# Mutating an antibody Fv against a Penicillium PiggyBac domain protein

The target is the PiggyBac transposable element-derived protein domain-containing protein from Penicillium.

Target sequence: MEKKSTTDVFMSIPPEDALEIARGRKTNVYRSYPLPATVRRIWFYTTAPLQFIEYVVCISHNELESNTGAKQSTYGYNIHQVWMLKHPIYLHQAISRGILKAPPRKYCWATQSFLDSCPFYRQYPVRGPKEIVW

Starting Fv, with heavy (H:) and light (L:) chains each numbered sequentially: VH: EVQLVQSGAEVKKPGSSVKVSCKASGGSQDVVLYSWVRQAPGQGLEWMGGILASFDITNYAQKFQGRVTITADESTSTAYMELSSLRSEDTAVYYCAREVLPERYFTSWGQGTLVTVSS VL: NFMLTQPHSVSESPGKTVTISCTRSSGNSDDYFVYWYQQRPGSAPTTVIYRNTQRPSGVPDRFSGSIDSSSNSASLTISGLKTEDEADYYCQSDDIKLDAGVFGGGTKLTVL

Co-folded model of the target and the binder:
């Protein structure tokens, strides 16, 4: 029943960062933890005060930053395509529909049933190539 | 600020078609949605449909499905709405409205085009 | 399929505050964006509120929008009323099933 994707994850992001991504002013996302190498899309849960899923982005995995002297590595993901959902999915809707259990702490896998009902390529393209990039 | 200039008023007979144009000032690399909204005399606003111009993705209100065709010409920054099989109740002012993603609200409205359907 | 219900008219004196309601017949108003438009007589509409509470550039901060989930409604509040605010006001929200916008019937605001 709960078949999970291997390519699509949910991840939390502040509203201001989501908007900068949509405007093309921010083209990379950095985290202190790695995403699995199979991940190609991040569905952003935009945190308070908005509390909904509004953007899905297509990513490439960057190599680790080798020039840092810090003990902790930073994992970078280049955003090469941005899609805006035609209708944002509010947190309580996402929970009641089984899309999310709670706001993501790091990342969580999207279910295949969600992706079948809400494919990213049916949303509004905002940034990147006009054609679908899988 | 982008301005929208619509084509002039038209008088049409029942059963005919009308095509209204909406030209945006200034060329832009933005991702643009055009919507068409009409207003019958003394009545409220009614959304008819829209187009995501660069991708030729259309969406029509169910009431108008089959009678309305919305297109866009990126080279001239012009959106079009064609309504066929006109009836007297289609007499209205037809507005175009433009939104730029990701802001996603009507930042500009055209001046309106009166279409009068009479025998 | 849902409807948005607005009062037919409201009136208030200059300098006072008015609130125009927009009630959904079905669904949860917290789950949809609501937009507000002002239309002066003989003119095209203009957007005064988008995404529930946001003001376009150039719209005075005396215009504000809000959502009340307990009454399944949105509200447009105009404070410090001016005679130039006399207009028709429309709310709009999405219809998930039709992927299309739905307008309320409109509210005539008289400032007197």
């Amino acid at each position: 029943m709960e078949k999970k994707s291997t390519t699509d994850v949910f991840m939390s992001i502040p509203p201001e960062d989501a908007l900068e991504i949509a405007r093309g002013r921010k083209t990379n996302v950095y985290r202190s933890y790695p995403l699995p190498a199979t991940v190609r899309r991040i569905w952003f849960y935009t945190t308070a005060p908005l509390q909904f899923i509004e953007y899905v982005v297509c990513i490439s995995h960057n190599e680790l930053e080798s020039n840092t002297g810090a003990k902790q590595s930073t994992y970078g993901y280049n955003i090469h395509q941005v899609w805006m959902l035609k209708h944002p999915i509010y947190l309580h809707q996402a929970i009641s529909r089984g899309i999310l259990k709670a706001p993501p702490r790091k990342y969580c896998w999207a279910t295949q049933s969600f992706l079948d009902s809400c494919p990213f390529y049916r949303q509004y393209p905002v940034r990147g190539p006009k054609e679908i990039v899988w | 600020e982008v301005q929208l200039v619509q084509s002039g008023a038209e008088v049409k007979k029942p059963g005919s078609s009308v095509k209204v144009s909406c030209k945006a000032s200034g060329g832009s690399q933005d991702v643009v949605l055009y919507s068409w909204v009409r207003q019958a005399p003394g009545q409220g606003l009614e959304w008819m449909g829209g187009i995501l111009a660069s991708f030729d993705i259309t969406n029509y209100a169910q009431k108008f499905q089959g009678r309305v065709t919305i297109t866009a010409d990126e080279s001239t920054s012009t959106a079009y709405m064609e309504l066929s099989s006109l009836r007297s109740e289609d007499t209205a002012v037809y507005y175009c409205a433009r939104e730029v993603l990701p802001e996603r609200y009507f930042t500009s409205w055209g001046q309106g085009t009166l279409v009068t359907v009479s025998s | 399929n849902f409807m948005l219900t607005q009062p037919h008219s409201v009136s208030e004196s200059p300098g006072k505050t008015v609130t125009i309601s927009c009630t959904r017949s079905s669904g949860n108003s917290d789950d949809y964006f609501v937009y507000w438009y002002q239309q002066r007589p003989g003119s095209a509409p203009t957007t005064v509120i988008y995404r529930n509470t946001q003001r376009p550039s150039g719209v005075p901060d005396r215009f504000s929008g809000s959502i009340d989930s307990s009454s399944n409604s949105a509200s447009l509040t105009i404070s410090g009323l001016k005679t130039e605010d006399e207009a028709d006001y429309y709310c709009q929200s999405d219809d998930i099933k039709l992927d299309a916008g739905v307008f309320g019937g409109g509210t005539k605001l008289t400032v007197l």

Nothing here has been measured: all structures and effects on binding are computed predictions.

## Round 1: L:Asn28Gln

The L:Asn28Gln variant is predicted to bind about as strongly as the incumbent, our starting design. This CDR-L1 asparagine only grazes target His92, and the longer glutamine finds no steady partner. There seems little at stake here, and asparagine stays.

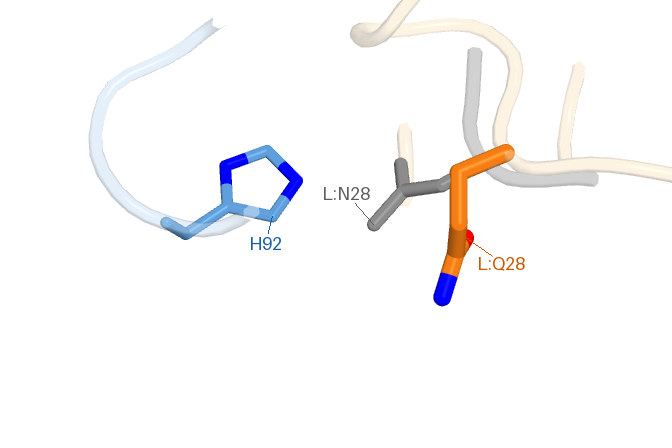
L:Asn28Gln beside target His92, with the old side chain gray, the new one orange and the target blue. Throughout, dashed lines are the polar contacts of just the one model drawn; the description keeps to bonds found in a majority of the models.

## Round 2: L:Asp31Asn

With L:Asp31Asn, predicted binding stays put. The CDR-L1 aspartate lies against target Tyr90, His92 and Gln93 and hydrogen-bonds to His92. Asparagine keeps that bond and the packing with Tyr90 and Gln93, so the negative charge appears dispensable. The incumbent stands.

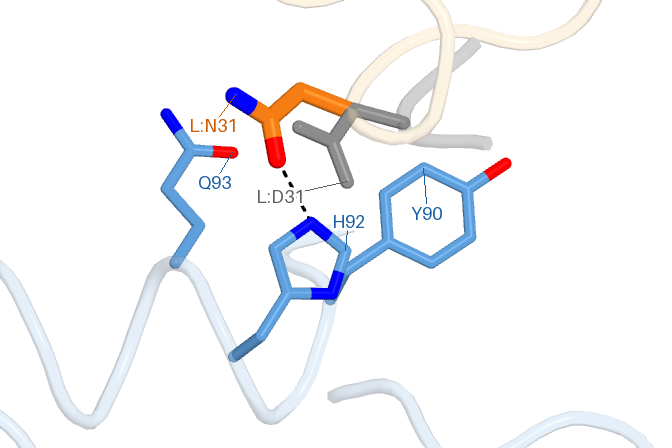
L:Asp31Asn with target Tyr90, His92 and Gln93.

## Round 3: H:Leu101Val

Relative to the incumbent, H:Leu101Val is predicted to disfavor complex formation. This CDR-H3 leucine rests on target Tyr124 and Val126, a hydrophobic patch on a strand. Valine may be too short to cover it, but the variant cannot be placed reliably enough to tell. Leucine stays.

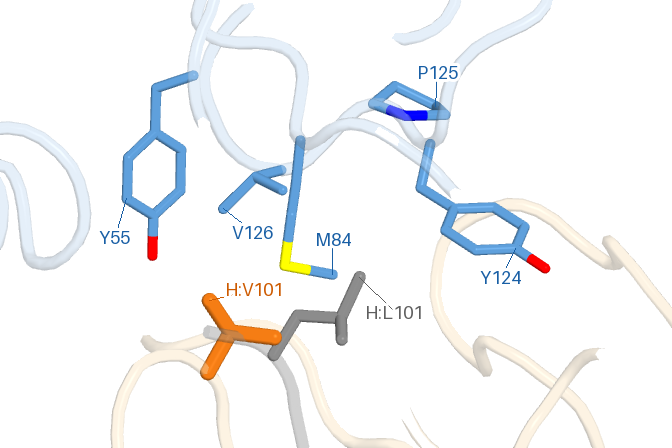
H:Leu101Val with target Tyr55, Met84, Tyr124, Pro125 and Val126.

## Round 4: H:Leu101Ile

The H:Leu101Ile variant is expected to bind less strongly than the incumbent and is dropped. Isoleucine keeps target Val126 but trades Tyr124 for Met84. H:Arg104 also leaves Tyr124, the H:Glu74 salt bridge to target Lys130 breaks, and L:Asp31 loses its hydrogen bond. Gains such as H:Ile57 against target Pro125 apparently do not compensate. Since valine and isoleucine both branch at the beta carbon, I suspect that shape fits poorly here.

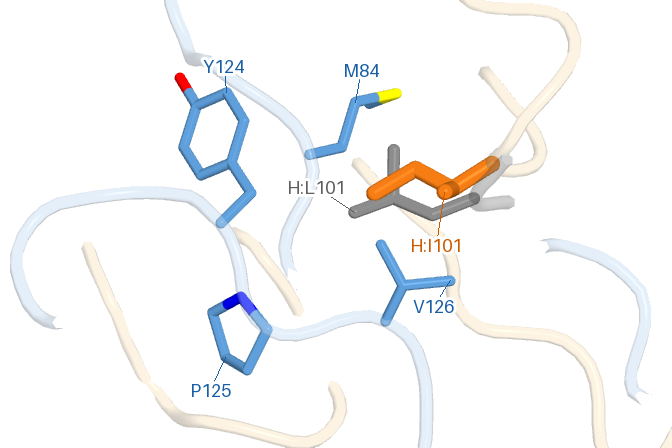
H:Leu101Ile with target Met84, Tyr124, Pro125 and Val126.

## Round 5: H:Arg104Leu

With H:Arg104Leu, predicted binding falls sharply. This CDR-H3 arginine lies against target Met84 and Tyr124 and hydrogen-bonds to the backbone of Leu85 and Lys86. The variant has no dependable pose, but leucine's inability to make side-chain hydrogen bonds is a plausible cause. Arginine stays.

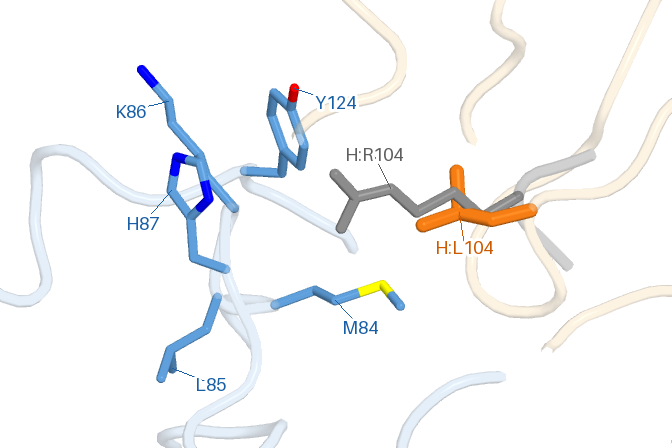
H:Arg104Leu with target Met84, Leu85, Lys86, His87 and Tyr124.

## Round 6: H:Pro102Glu/L:Ile96His

Compared with the incumbent, H:Pro102Glu/L:Ile96His strongly disfavors the modelled complex and is discarded. The CDR-H3 proline sits against target Ala22 and Tyr55, while the CDR-L3 isoleucine merely brushes target Gln93. The new contacts are too uncertain to read. A carboxylate could be costly on that largely nonpolar spot, but the mutations cannot be judged separately.

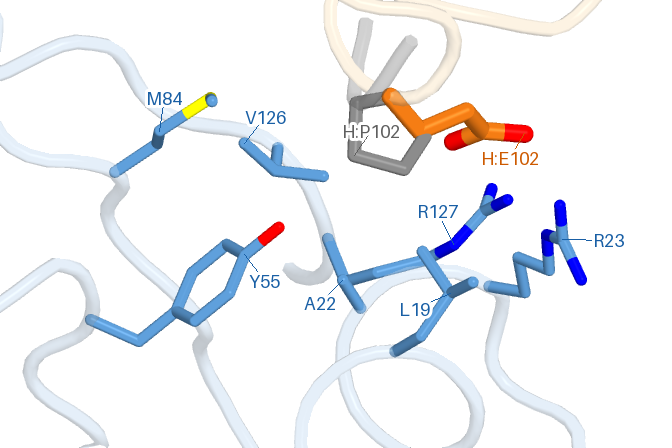
H:Pro102Glu, with the variant laid onto the earlier design's pose, near target Leu19, Ala22, Arg23, Tyr55 and Val126.

## Round 7: H:Leu101Asp/L:Asp94Ser

The H:Leu101Asp/L:Asp94Ser variant is predicted to bind far less strongly than the incumbent. It puts a charge where leucine covers target Tyr124 and Val126, and shortens a CDR-L3 side chain that leans on target His87. Either could hurt, and no trustworthy pose emerges. Neither is kept.

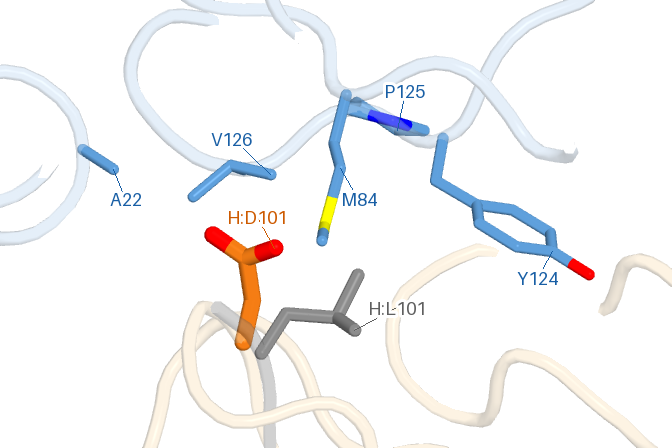
H:Leu101Asp, with the variant laid onto the earlier design's pose, near target Met84, Tyr124, Pro125 and Val126.

## Round 8: H:Phe55Leu/L:Asp31Ser

With H:Phe55Leu/L:Asp31Ser, computed binding holds roughly level, so the incumbent remains. In CDR-H2, leucine meets target Pro125 and Lys130 as phenylalanine does. Serine gives up the hydrogen bond to target His92 and only skims Pro88, Tyr90 and Gln93. The H:Glu74 salt bridge to target Lys130 also goes. These polar contacts look expendable, unless the mutations offset each other.

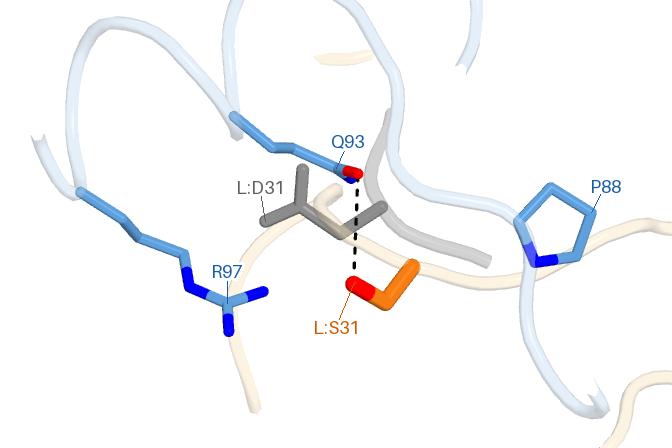
L:Asp31Ser, with the old binder laid onto the new pose, near target Pro88, Gln93 and Arg97.

## Round 9: H:Leu52Phe/H:Pro102Leu

Relative to the incumbent, H:Leu52Phe/H:Pro102Leu is predicted to disfavor association heavily and is set aside. H:Leu52 in CDR-H2 contacts target Tyr124 and Pro125, and H:Pro102 contacts target Ala22 and Tyr55. Both replacements add bulk, so crowding is possible, but the variant's placement is uncertain and neither can be singled out.

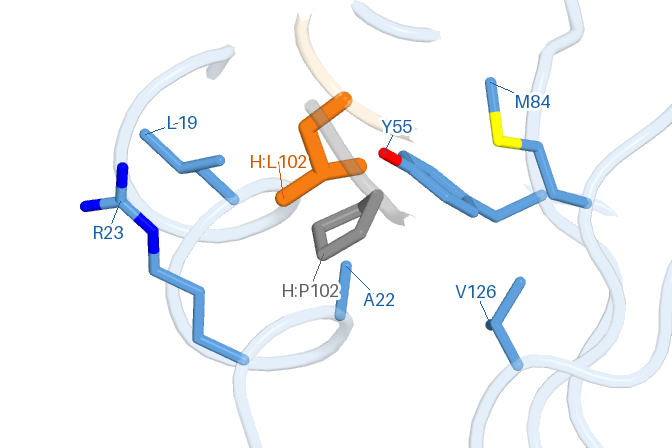
H:Pro102Leu with target Leu19, Ala22, Arg23, Tyr55, Met84 and Val126.

## Round 10: H:Leu101Trp/L:Asp31Tyr

The H:Leu101Trp/L:Asp31Tyr variant is expected to bind much more weakly than the incumbent, which stays. Large rings replace the leucine on target Tyr124 and Val126 and the aspartate beside target Tyr90, His92 and Gln93. Tryptophan may overfill its site, though with paired mutations and no convincing pose, that is a guess.

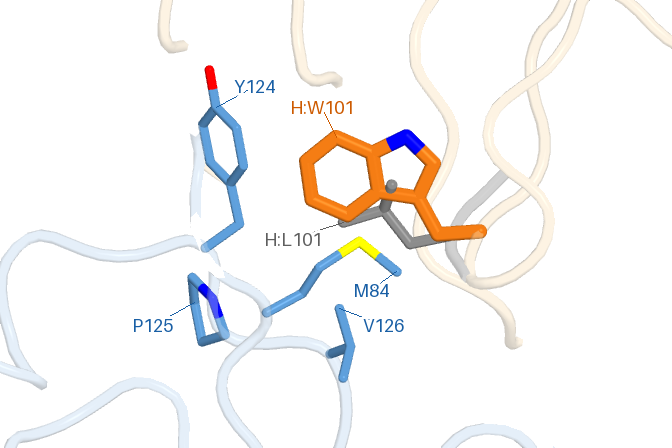
H:Leu101Trp with target Met84, Tyr124, Pro125 and Val126.

## Round 11: H:Phe55Tyr/L:Ile96Pro

With H:Phe55Tyr/L:Ile96Pro, predicted binding goes up, and this variant becomes the incumbent. Tyrosine preserves the ring's packing against target Pro125 and Lys130. Proline exchanges a glancing touch on target Gln93 for packing against His87, and may also stiffen CDR-L3. The gain could come from either or both.

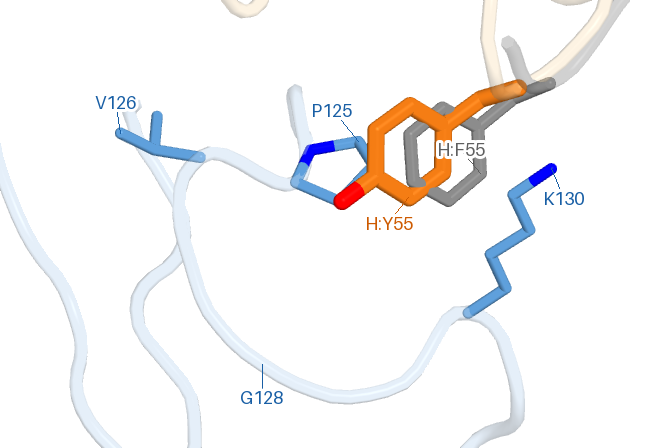
H:Phe55Tyr with target Pro125, Val126, Gly128 and Lys130.

## Round 12: H:Arg104Leu

Against the new incumbent, H:Arg104Leu strongly disfavors the computed complex and is rejected again. Leucine still reaches target Met84 and Tyr124 but loses arginine's packing and backbone hydrogen bond with Lys86, while H:Leu101 slips off target Val126. I infer that hydrophobic contact alone cannot replace arginine's reach and polar head.

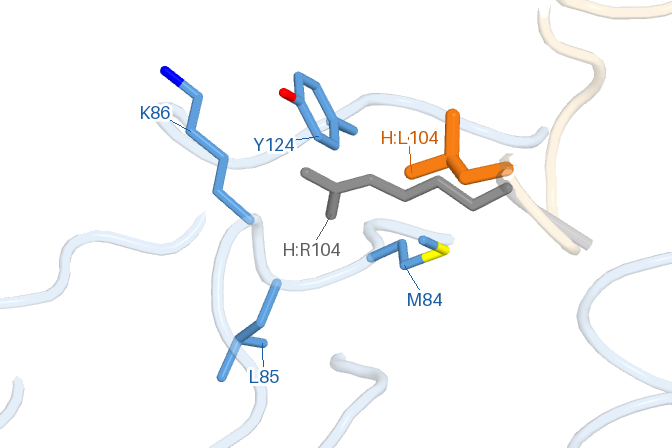
H:Arg104Leu with target Met84, Leu85, Lys86 and Tyr124.

## Round 13: H:Pro102Leu

The H:Pro102Leu variant is predicted to bind more strongly than the incumbent and replaces it. Proline by now touches target Ala22, Arg23 and Tyr55; leucine keeps these and adds Val126, plausibly filling the hydrophobic surface better.

The surroundings shift too. H:Asp30 gains salt bridges to target Arg23 and Arg127, and H:Tyr55 hydrogen-bonds to the target Gly128 backbone. Meanwhile H:Glu103 loses its bridge to Arg23, H:Leu33 leaves target Tyr124, and H:Arg104 releases the target Lys86 backbone, so that particular bond seems inessential. Suspicion for round 9 now falls on H:Leu52Phe, although the background differs.

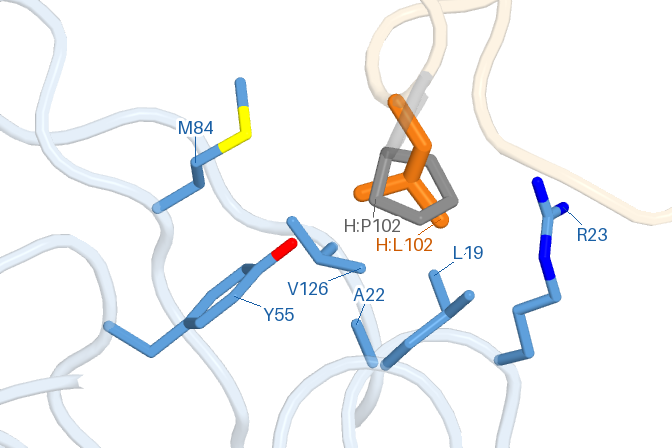
H:Pro102Leu with target Leu19, Ala22, Arg23, Tyr55, Met84 and Val126.

## Round 14: L:Asp31Tyr

With L:Asp31Tyr, modelled binding rises, and the mutation is carried forward. In the incumbent, the aspartate now forms a salt bridge with target Arg97. Tyrosine instead lies against Gln93 and Arg97 on the target helix, suggesting that a broad ring along these long side chains is worth more than the charge pair. This points to H:Leu101Trp as the trouble in round 10, again allowing for the changed background.

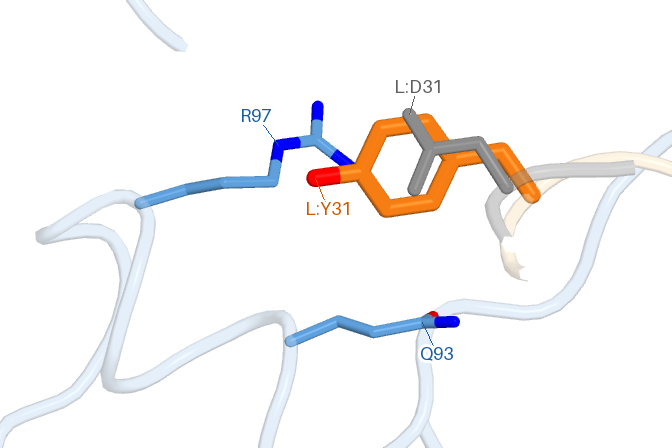
L:Asp31Tyr with target Gln93 and Arg97.

## Round 15: H:Tyr55His

Relative to the incumbent, H:Tyr55His is predicted to disfavor complex formation, so tyrosine stays. Histidine still meets target Pro125 and Lys130 but loses the Gly128 backbone bond, probably for lack of reach. The H:Asp30 salt bridges also vanish, as does L:Tyr32 packing against target His87. New light-chain contacts, including a hydrogen bond from L:Tyr31 to target Ser96, apparently fall short of compensating.

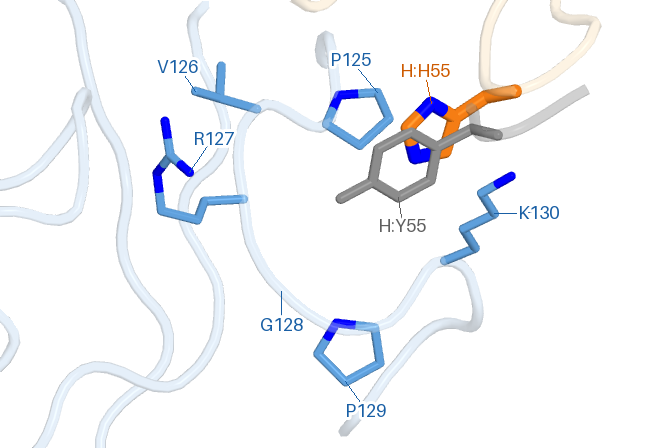
H:Tyr55His with target Pro125, Val126, Arg127, Gly128, Pro129 and Lys130.

## The final design and what the target wants

The best design carries H:Phe55Tyr/H:Pro102Leu/L:Asp31Tyr/L:Ile96Pro. Its interface is modelled with confidence, and its predicted binding is far better than the starting design's.

Final Fv: VH: EVQLVQSGAEVKKPGSSVKVSCKASGGSQDVVLYSWVRQAPGQGLEWMGGILASYDITNYAQKFQGRVTITADESTSTAYMELSSLRSEDTAVYYCAREVLLERYFTSWGQGTLVTVSS VL: NFMLTQPHSVSESPGKTVTISCTRSSGNSDYYFVYWYQQRPGSAPTTVIYRNTQRPSGVPDRFSGSIDSSSNSASLTISGLKTEDEADYYCQSDDPKLDAGVFGGGTKLTVL

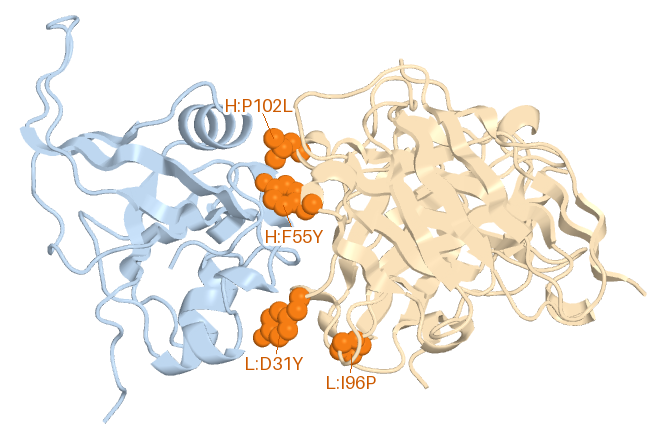
The whole final complex, with the target pale blue, the binder pale orange and side chains that differ from the start as orange spheres.

The predictions favor a hydrophobic center in CDR-H3: H:Leu101 against target Met84 and Tyr124, and H:Leu102 across target Ala22, Arg23, Tyr55 and Val126. Beside it they favor the long, charged H:Arg104, which ends up salt-bridged to target Glu54 and hydrogen-bonded to target Tyr55.

Around that center, they prefer tyrosine at H:55, packing against target Pro125 and Lys130 while reaching the Gly128 backbone, and at L:31, against target Gln93 and Arg97. L:Pro96 is compatible, though its own contribution is never isolated. Unchanged charges complement the target in the final model: H:Asp30 with Arg23 and Arg127, L:Arg51 with Glu54, and L:Asp99 with Lys86.

The predictions argue against beta-branched residues at H:101 and leucine at H:104. Aspartate or tryptophan at H:101, glutamate at H:102 and phenylalanine at H:52 also look risky, though each appears only alongside another mutation.